Side-chain changes in a nanobody against dynein light chain

The target is sheep dynein light chain, and the binder is a 124-residue nanobody.

Target sequence: MCDQKAVIKNVNMLEEMQQDSMECATQALEKYNIEKDIVAHIKEEFDKYNPTWHCIVGRNFGSYVTHETEHFIYFYLDQVAILLFKSG

Starting nanobody: QVQLQESGGGLVQAGGSLRLSCAASGRTDSIYLVGWFRQAPGKEREFVATVELSAGVKVYADFVKGRFTLSRDNAKNMVYLQMNSLKPEDTAVYYCGASRSSSLVLVESGFDYWGQGTQVTVSS

Predicted complex (target, then binder):
């Protein structure tokens, strides 16, 4: 498959975890056609390390995103906006 | 088991402002995400803005372009949508939605509870 290049829009996260997040999302997009399954996959993978993570997915929005958390990444992969963040 | 009640709609001239309120009651401790959608006649309900309550994540639809701001009062179980620089194309019924999950797709089917809506009409 041609590469899916992630475009980071906002981040407060260690660089190694940023790479893991984008790779996990890439694998999810290659495996699943339904956005709900993509959300579930990403959350499940990250909860394995250190719960609790949340994943919000959408299209055609997300130009304005703010957060109050120390663990947050917001990126586009293709036309899909992906928010991955940890809450207390 | 969660009830949502919108208020604050009305008639306003283009360029004006309105503040919508969403009051939550019932089992509100099970709600982690509250959002606003809108529906114009003959169109599907479209996403406007949402706030995830645990991490303060706020997301706005691209058409908002900085004109709307979410805020909340957790003590009163209220979420507000401040709408500024209103345009005639913002005319719609605005619905408050809530989710029992912070992980979802930002579409109508991603939300578990809905209010009955409040009409916003922007005259030119």
């Amino acid at each position: 498959m041609c590469d899916q290049k992630a475009v980071i829009k906002n981040v407060n996260m260690l660089e190694e975890m940023q790479q893991d997040s984008m790779e996990c999302a890439t694998q999810a997009l290659e495996k699943y056609n339904i956005e709900k399954d993509i959300v579930a996959h990403i959350k499940e993978e990250f909860d394995k390390y250190n719960p609790t993570w949340h994943c919000i997915v959408g299209r055609n929005f997300g130009s304005y995103v703010t957060h109050e958390t120390e663990h947050f990444i917001y990126f586009y992969l293709d036309q899909v906006a992906i928010l991955l963040f940890k809450s207390g | 088991q969660v009830q949502l009640q919108e208020s604050g709609g009305g008639l306003v001239q283009a360029g004006g402002s309105l503040r919508l309120s969403c009051a939550a009651s019932g089992r509100t401790d099970s709600i982690y995400l509250v959002g606003w959608f809108r529906q114009a006649p003959g169109k599907e309900r479209e996403f406007v803005a949402t706030v995830e309550l645990s991490a303060g994540v706020k997301v706005y639809a691209d058409f908002v372009k900085g004109r709307f701001t979410l805020s909340r009062d957790n003590a009163k179980n209220m979420v507000y949508l401040q709408m500024n620089s209103l345009k005639p194309e913002d005319t719609a019924v605005y619905y408050c939605g809530a989710s029992r999950s912070s992980s979802l797709v930002l579409v109508e089917s991603g939300f578990d509870y809905w209010g009955q809506g409040t009409q916003v009409t922007v005259s030119s």

The site consists of beta strands, their adjoining loops and one face of a neighboring helix. Numbering runs sequentially along each chain, not by an antibody scheme. All structures and binding effects here come from computational prediction, not from experiments. Each mutant is made from, and compared with, the baseline, meaning the best design so far.

The first change is V57G in CDR2, where the binder's Val57 rests against target His67, Phe72, Leu83 and Phe85. Scoring suggests essentially unchanged binding, so the baseline stays. Glycine only grazes target Tyr64, Val65 and Thr66, but neighboring backbone hydrogen bonds rearrange, which may offset the lost packing.

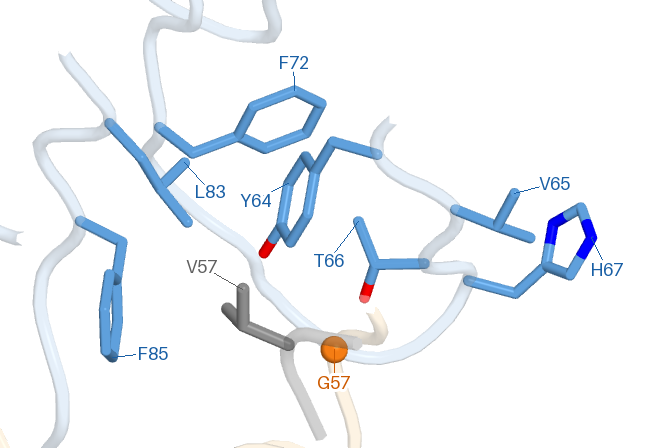
V57G near target His67, Phe72, Leu83 and Phe85, with the old side chain gray, the new one orange and target residues blue. Throughout, dashed lines are the polar contacts of just the one model drawn; the text counts only contacts that most of the models share.

V105L lengthens a CDR3 side chain that touches target Glu35 on the helix. The predicted effect on binding is unfavorable, and the change is dropped. The mutant cannot be placed reliably on the target, so its contacts offer no explanation.

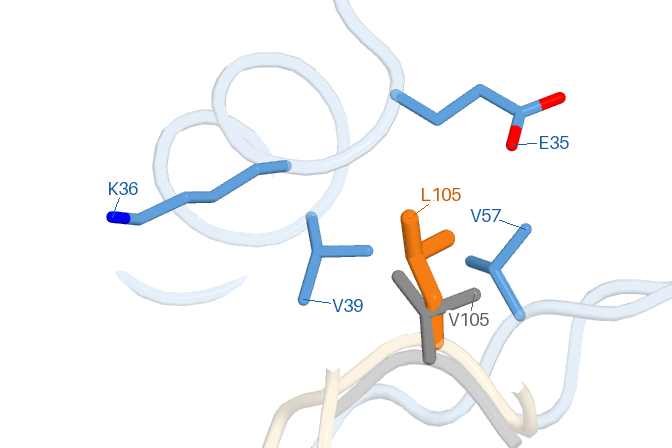
V105L with target Glu35, Lys36 and Val39.

L104M alters a CDR3 residue whose backbone hydrogen-bonds to target Cys55 and Val57. Modeling suggests that the binder retains its affinity, and leucine stays. Methionine makes the same bonds, as one might expect of a main-chain interaction.

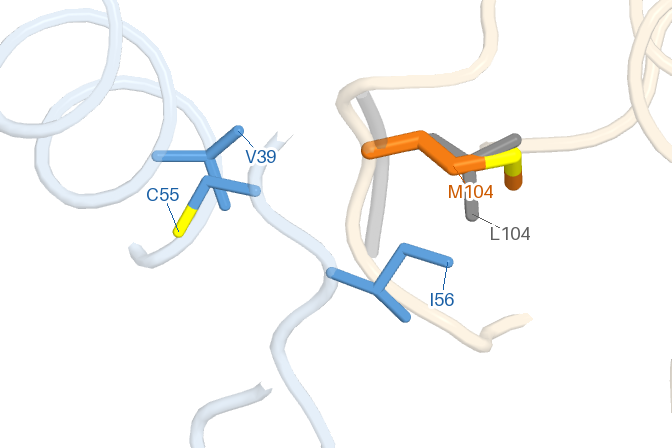
L104M with target Val39, Cys55 and Ile56.

S54T adds a methyl group to a CDR2 serine that just brushes target His54 and Ser87. Scoring points to about the same binding, leaving the baseline as it is. Threonine is equally peripheral, so the methyl probably has little to contribute.

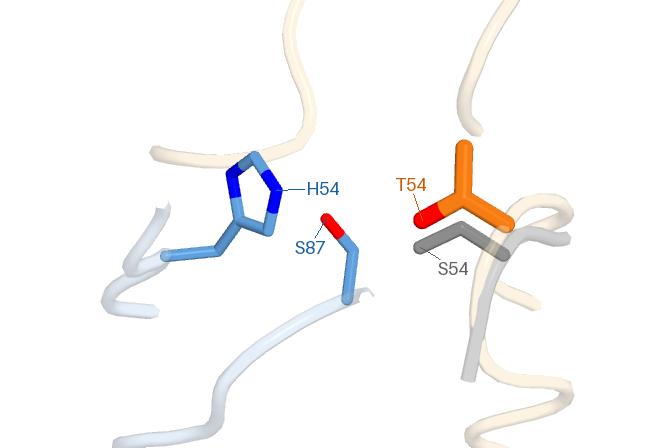
S54T with target His54 and Ser87.

L33Y/V59I changes CDR1 Leu33, which touches target Ile56, and CDR2 Val59, which touches target Phe61 and Val65. The predicted call is favorable, and this becomes the baseline. Tyr33 keeps the Ile56 contact and both lies against and hydrogen-bonds to target His54, while Ile59 meets target Ile56, Phe61 and Leu83. The binder's Tyr32 and Glu52 also reach that histidine, although its Phe47 and Ala55 lose contacts. Either the new polar bond or better hydrophobic filling could be responsible.

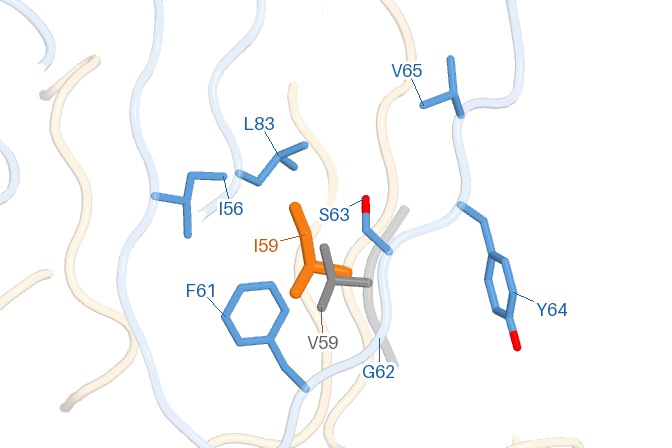
V59I with target Ile56, Phe61, Val65 and Leu83.

Next is S102M in CDR3. The serine hydrogen-bonds to target Lys43, touches it and His54, and pairs with the backbone of target Cys55. Modeling suggests that the binder gains affinity, so methionine is carried forward. It gives up the bond to the lysine but keeps the other contacts and adds target Thr52. A long, uncharged side chain lying along these residues is probably worth more than an exposed hydrogen bond.

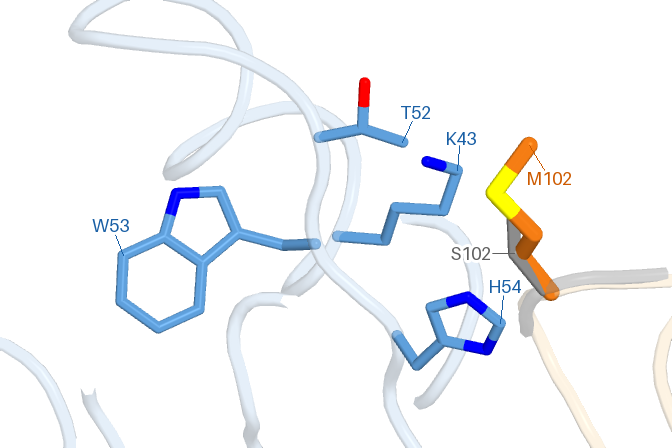
S102M with target Lys43, Thr52, Trp53 and His54.

S103F puts an aromatic ring in CDR3 where serine sits against target Val39 and Ala40. Scoring suggests much poorer binding, and serine stays. The ring contacts target Val39, Ile42, Lys43, Trp53 and Cys55. I suspect that wedging this much bulk between helix and strand strains the fit, however many neighbors it reaches.

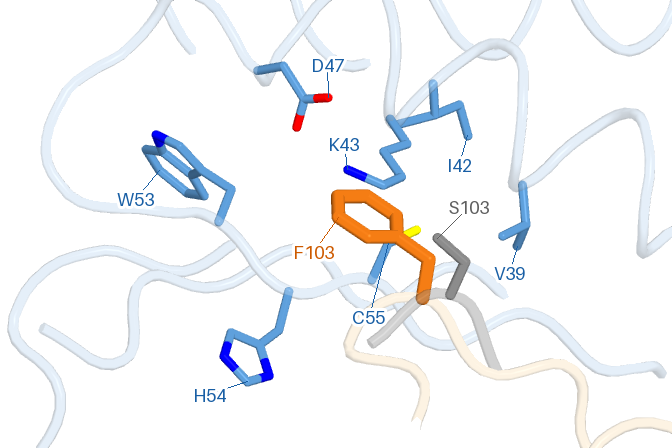
S103F with target Val39, Ile42, Lys43, Trp53 and Cys55.

S54P/L106F changes the peripheral Ser54, near target Ser87, and CDR3 Leu106, which touches target Ile56 and Phe61 and pairs with the backbone of target Val57. The predicted effect is strongly unfavorable, and neither change is kept. No dependable binding arrangement emerges. Proline might distort CDR2, or phenylalanine might crowd the strand, but this mutant cannot tell us which.

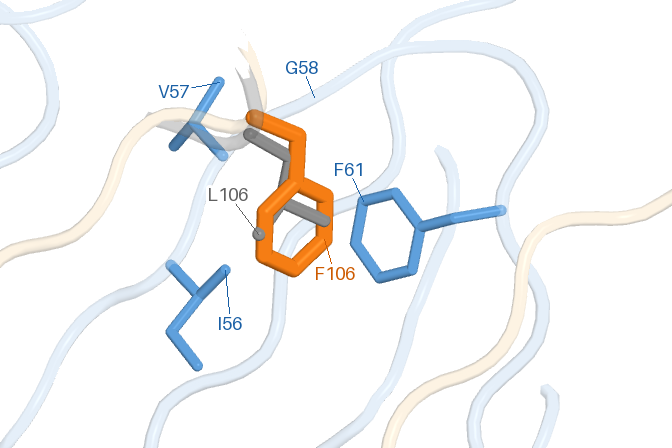
L106F with target Ile56, Val57, Gly58 and Phe61.

Y33N/L104W replaces the tyrosine bonded to target His54 and the leucine paired with target Cys55 and Val57, both of which also touch target Ile56. Modeling suggests a large loss of affinity, so the baseline stands. The placement is again too uncertain to read contacts from. Losing the tyrosine ring and introducing a bulky indole are both plausible causes.

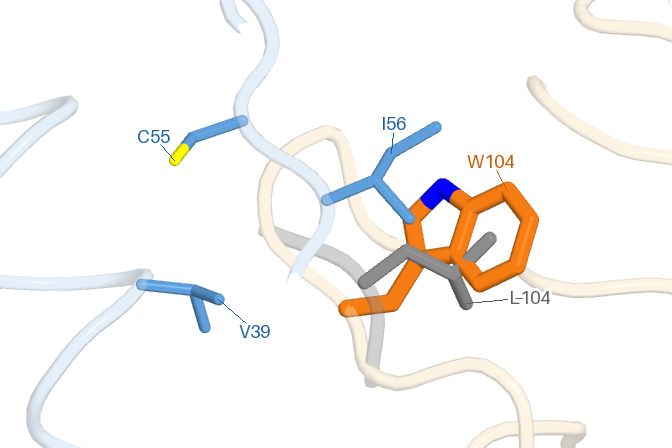
L104W with target Val39, Cys55 and Ile56.

S103R returns to the serine facing target Val39 and Ala40. Scoring indicates poorer binding, and the change is discarded. Arginine keeps those neighbors, adds target Lys43 and forms a salt bridge with target Glu44. The ion pair apparently does not pay for the extra size, though a flexible chain may escape crowding more easily than a ring.

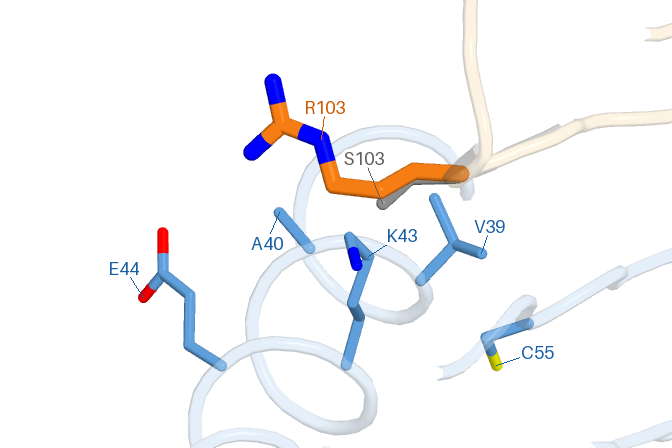
S103R with target Val39, Ala40, Lys43 and Glu44.

V57I/I59L changes the binder's Val57, now against target Phe85, and Ile59, against target Ile56, Phe61 and Leu83. The predicted call is neutral, so the baseline is unchanged. Both keep their partners, with Ile57 adding target Thr69 and Leu59 adding target Ser63. This patch seems to tolerate similar aliphatic shapes.

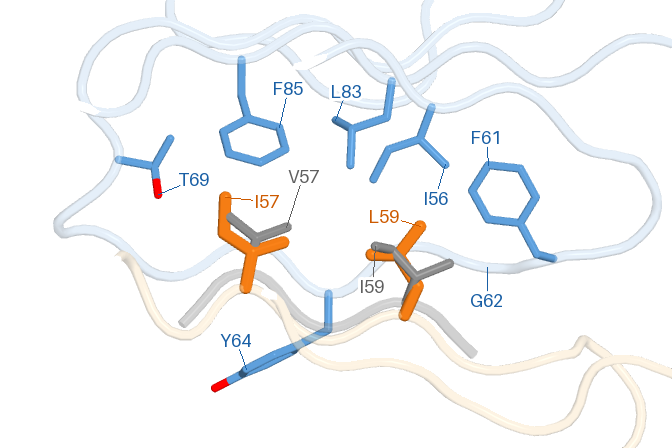
V57I/I59L with target Ile56, Phe61, Thr69, Leu83 and Phe85.

G56L/S103A combines a CDR2 glycine that skims target Thr66 with the serine beside target Val39 and Ala40. Modeling suggests a gain in affinity, and both changes enter the baseline. Leu56 still hardly meets the target. Ala103 touches target Val39 and Lys43, and the binder's Val105 gains a contact with that valine too. A small nonpolar residue may seat CDR3 better against the helix, but an indirect contribution from Leu56 cannot be excluded.

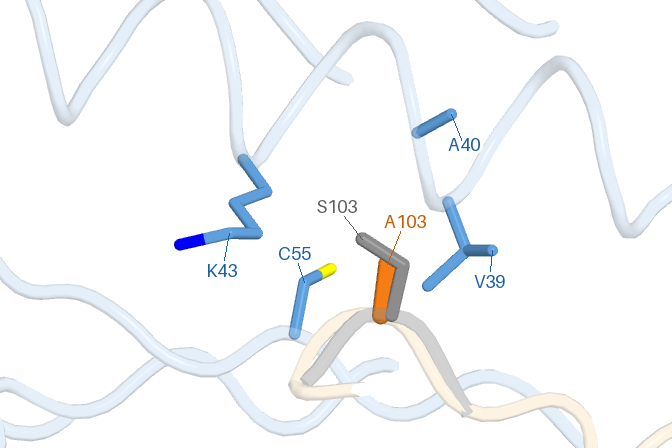
S103A with target Val39, Ala40, Lys43 and Cys55.

A103L enlarges that alanine next to target Val39 and Lys43. Scoring suggests far weaker binding, so alanine stays. Leucine keeps both contacts and adds target Ala40. Together with the phenylalanine and arginine results, this points to limited room, with hydrophobicity unable to make up for excess size.

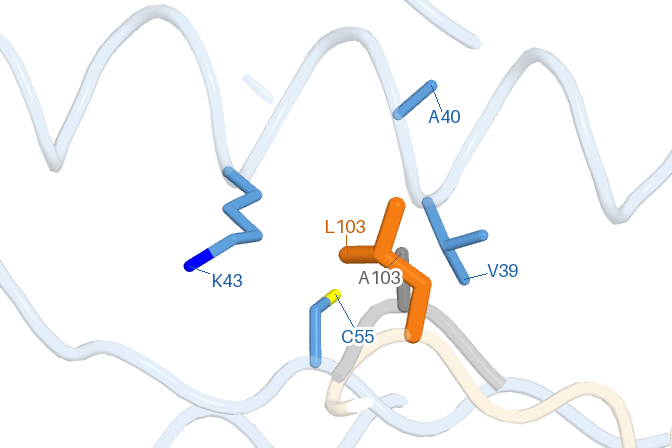
A103L with target Val39, Ala40, Lys43 and Cys55.

L56G/M102R restores the binder's glycine near target Thr66 and replaces the methionine lying along target Lys43, Thr52 and His54. The predicted effect is unfavorable, and the pair is dropped. Gly56 remains marginal. Arg102 keeps methionine's contacts, forms a salt bridge with target Asp47 and hydrogen-bonds to the backbone of target Trp53, but puts positive charge close to Lys43. Repulsion could explain the loss, as could removing Leu56.

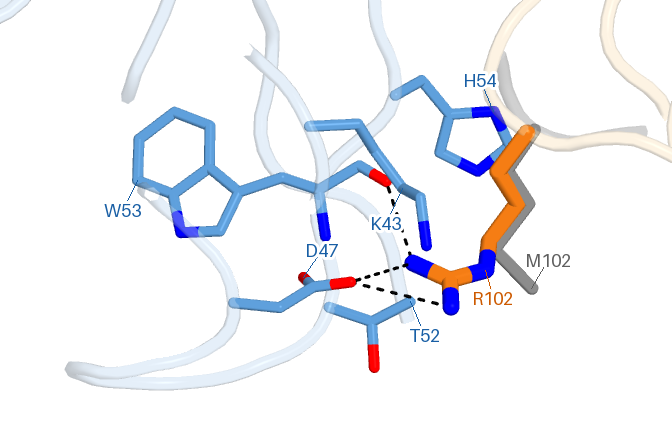
M102R with target Lys43, Asp47, Thr52, Trp53 and His54.

V57T/L106I changes the valine against target Phe85 and the leucine covering target Ile56, Gly58 and Phe61. Modeling suggests that the binder loses affinity, so neither is adopted. Thr57 still touches Phe85, while Ile106 keeps its backbone pairing but loses Gly58. Branching nearer the backbone may fit the strand less well, or threonine's hydroxyl may be poorly suited to an aromatic neighbor.

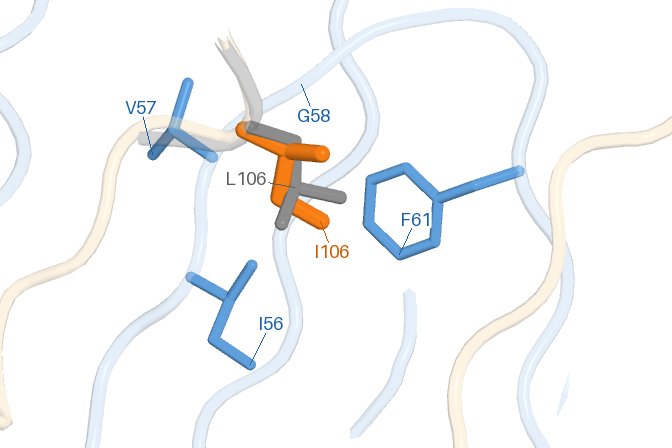
L106I with target Ile56, Val57, Gly58 and Phe61.

I59F introduces a ring where isoleucine meets target Ile56, Phe61 and Leu83. Scoring suggests poorer binding, and isoleucine stays. Phenylalanine trades the Phe61 contact for target Val65 and Tyr74. The binder also loses backbone bonds from Lys58 to target Tyr64 and from Asp62 to target Asn60, while gaining one from Tyr60 to target Ser63. The ring probably shifts this stretch out of its preferred alignment.

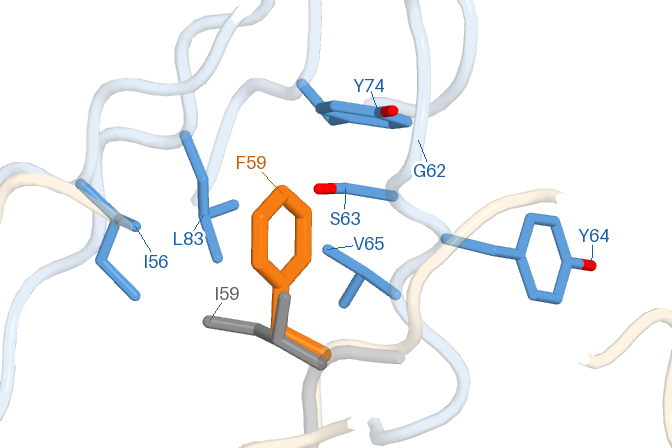
I59F with target Ile56, Val65, Tyr74 and Leu83.

The best design overall is the one reached with G56L/S103A, carrying L33Y/G56L/V59I/S102M/S103A relative to the start. It is predicted to bind far better than the starting nanobody, with moderate confidence in the modeled interface.

Final nanobody: QVQLQESGGGLVQAGGSLRLSCAASGRTDSIYYVGWFRQAPGKEREFVATVELSALVKIYADFVKGRFTLSRDNAKNMVYLQMNSLKPEDTAVYYCGASRSMALVLVESGFDYWGQGTQVTVSS

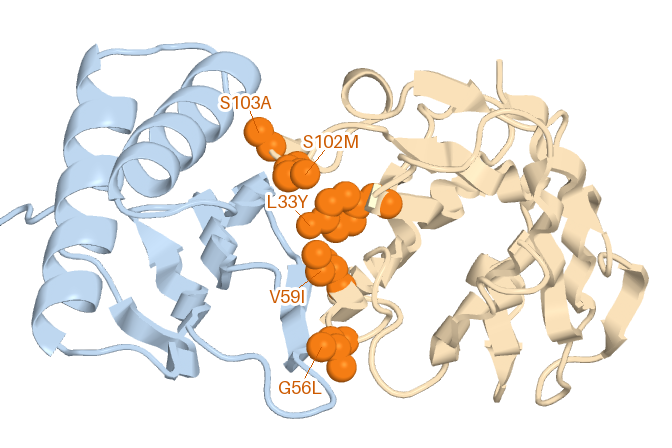
The whole final complex, with the target pale blue, the binder pale orange and side chains that differ from the start as orange spheres.

For this target, the predictions favor a binder that pairs its backbone along two stretches. Binder residues 102, 104 and 106 bond to target Cys55 and Val57, while binder residues 58, 60 and 62 bond to target Tyr64, Gly62 and Asn60. Around that scaffold, they favor a long, uncharged methionine at binder position 102 and a small residue such as alanine at 103. Leucine or methionine works at 104, with valine at 105 and leucine at 106. Tyrosine at 33, against target His54, and a medium aliphatic residue at 59, against target Ile56, Phe61 and Leu83, complete the picture, although those two arrived together. Binder positions 54 and 57 tolerate some variation, and the value of Leu56 is unresolved.

The clearest things to avoid are bulk at binder position 103, leucine at 105 and phenylalanine at 59. Arginine at 102 and aromatics at 104 or 106 are suspect, but appear only in double mutants. Extra contacts and salt bridges do not by themselves improve predicted binding here, and fitting the available space seems to matter more.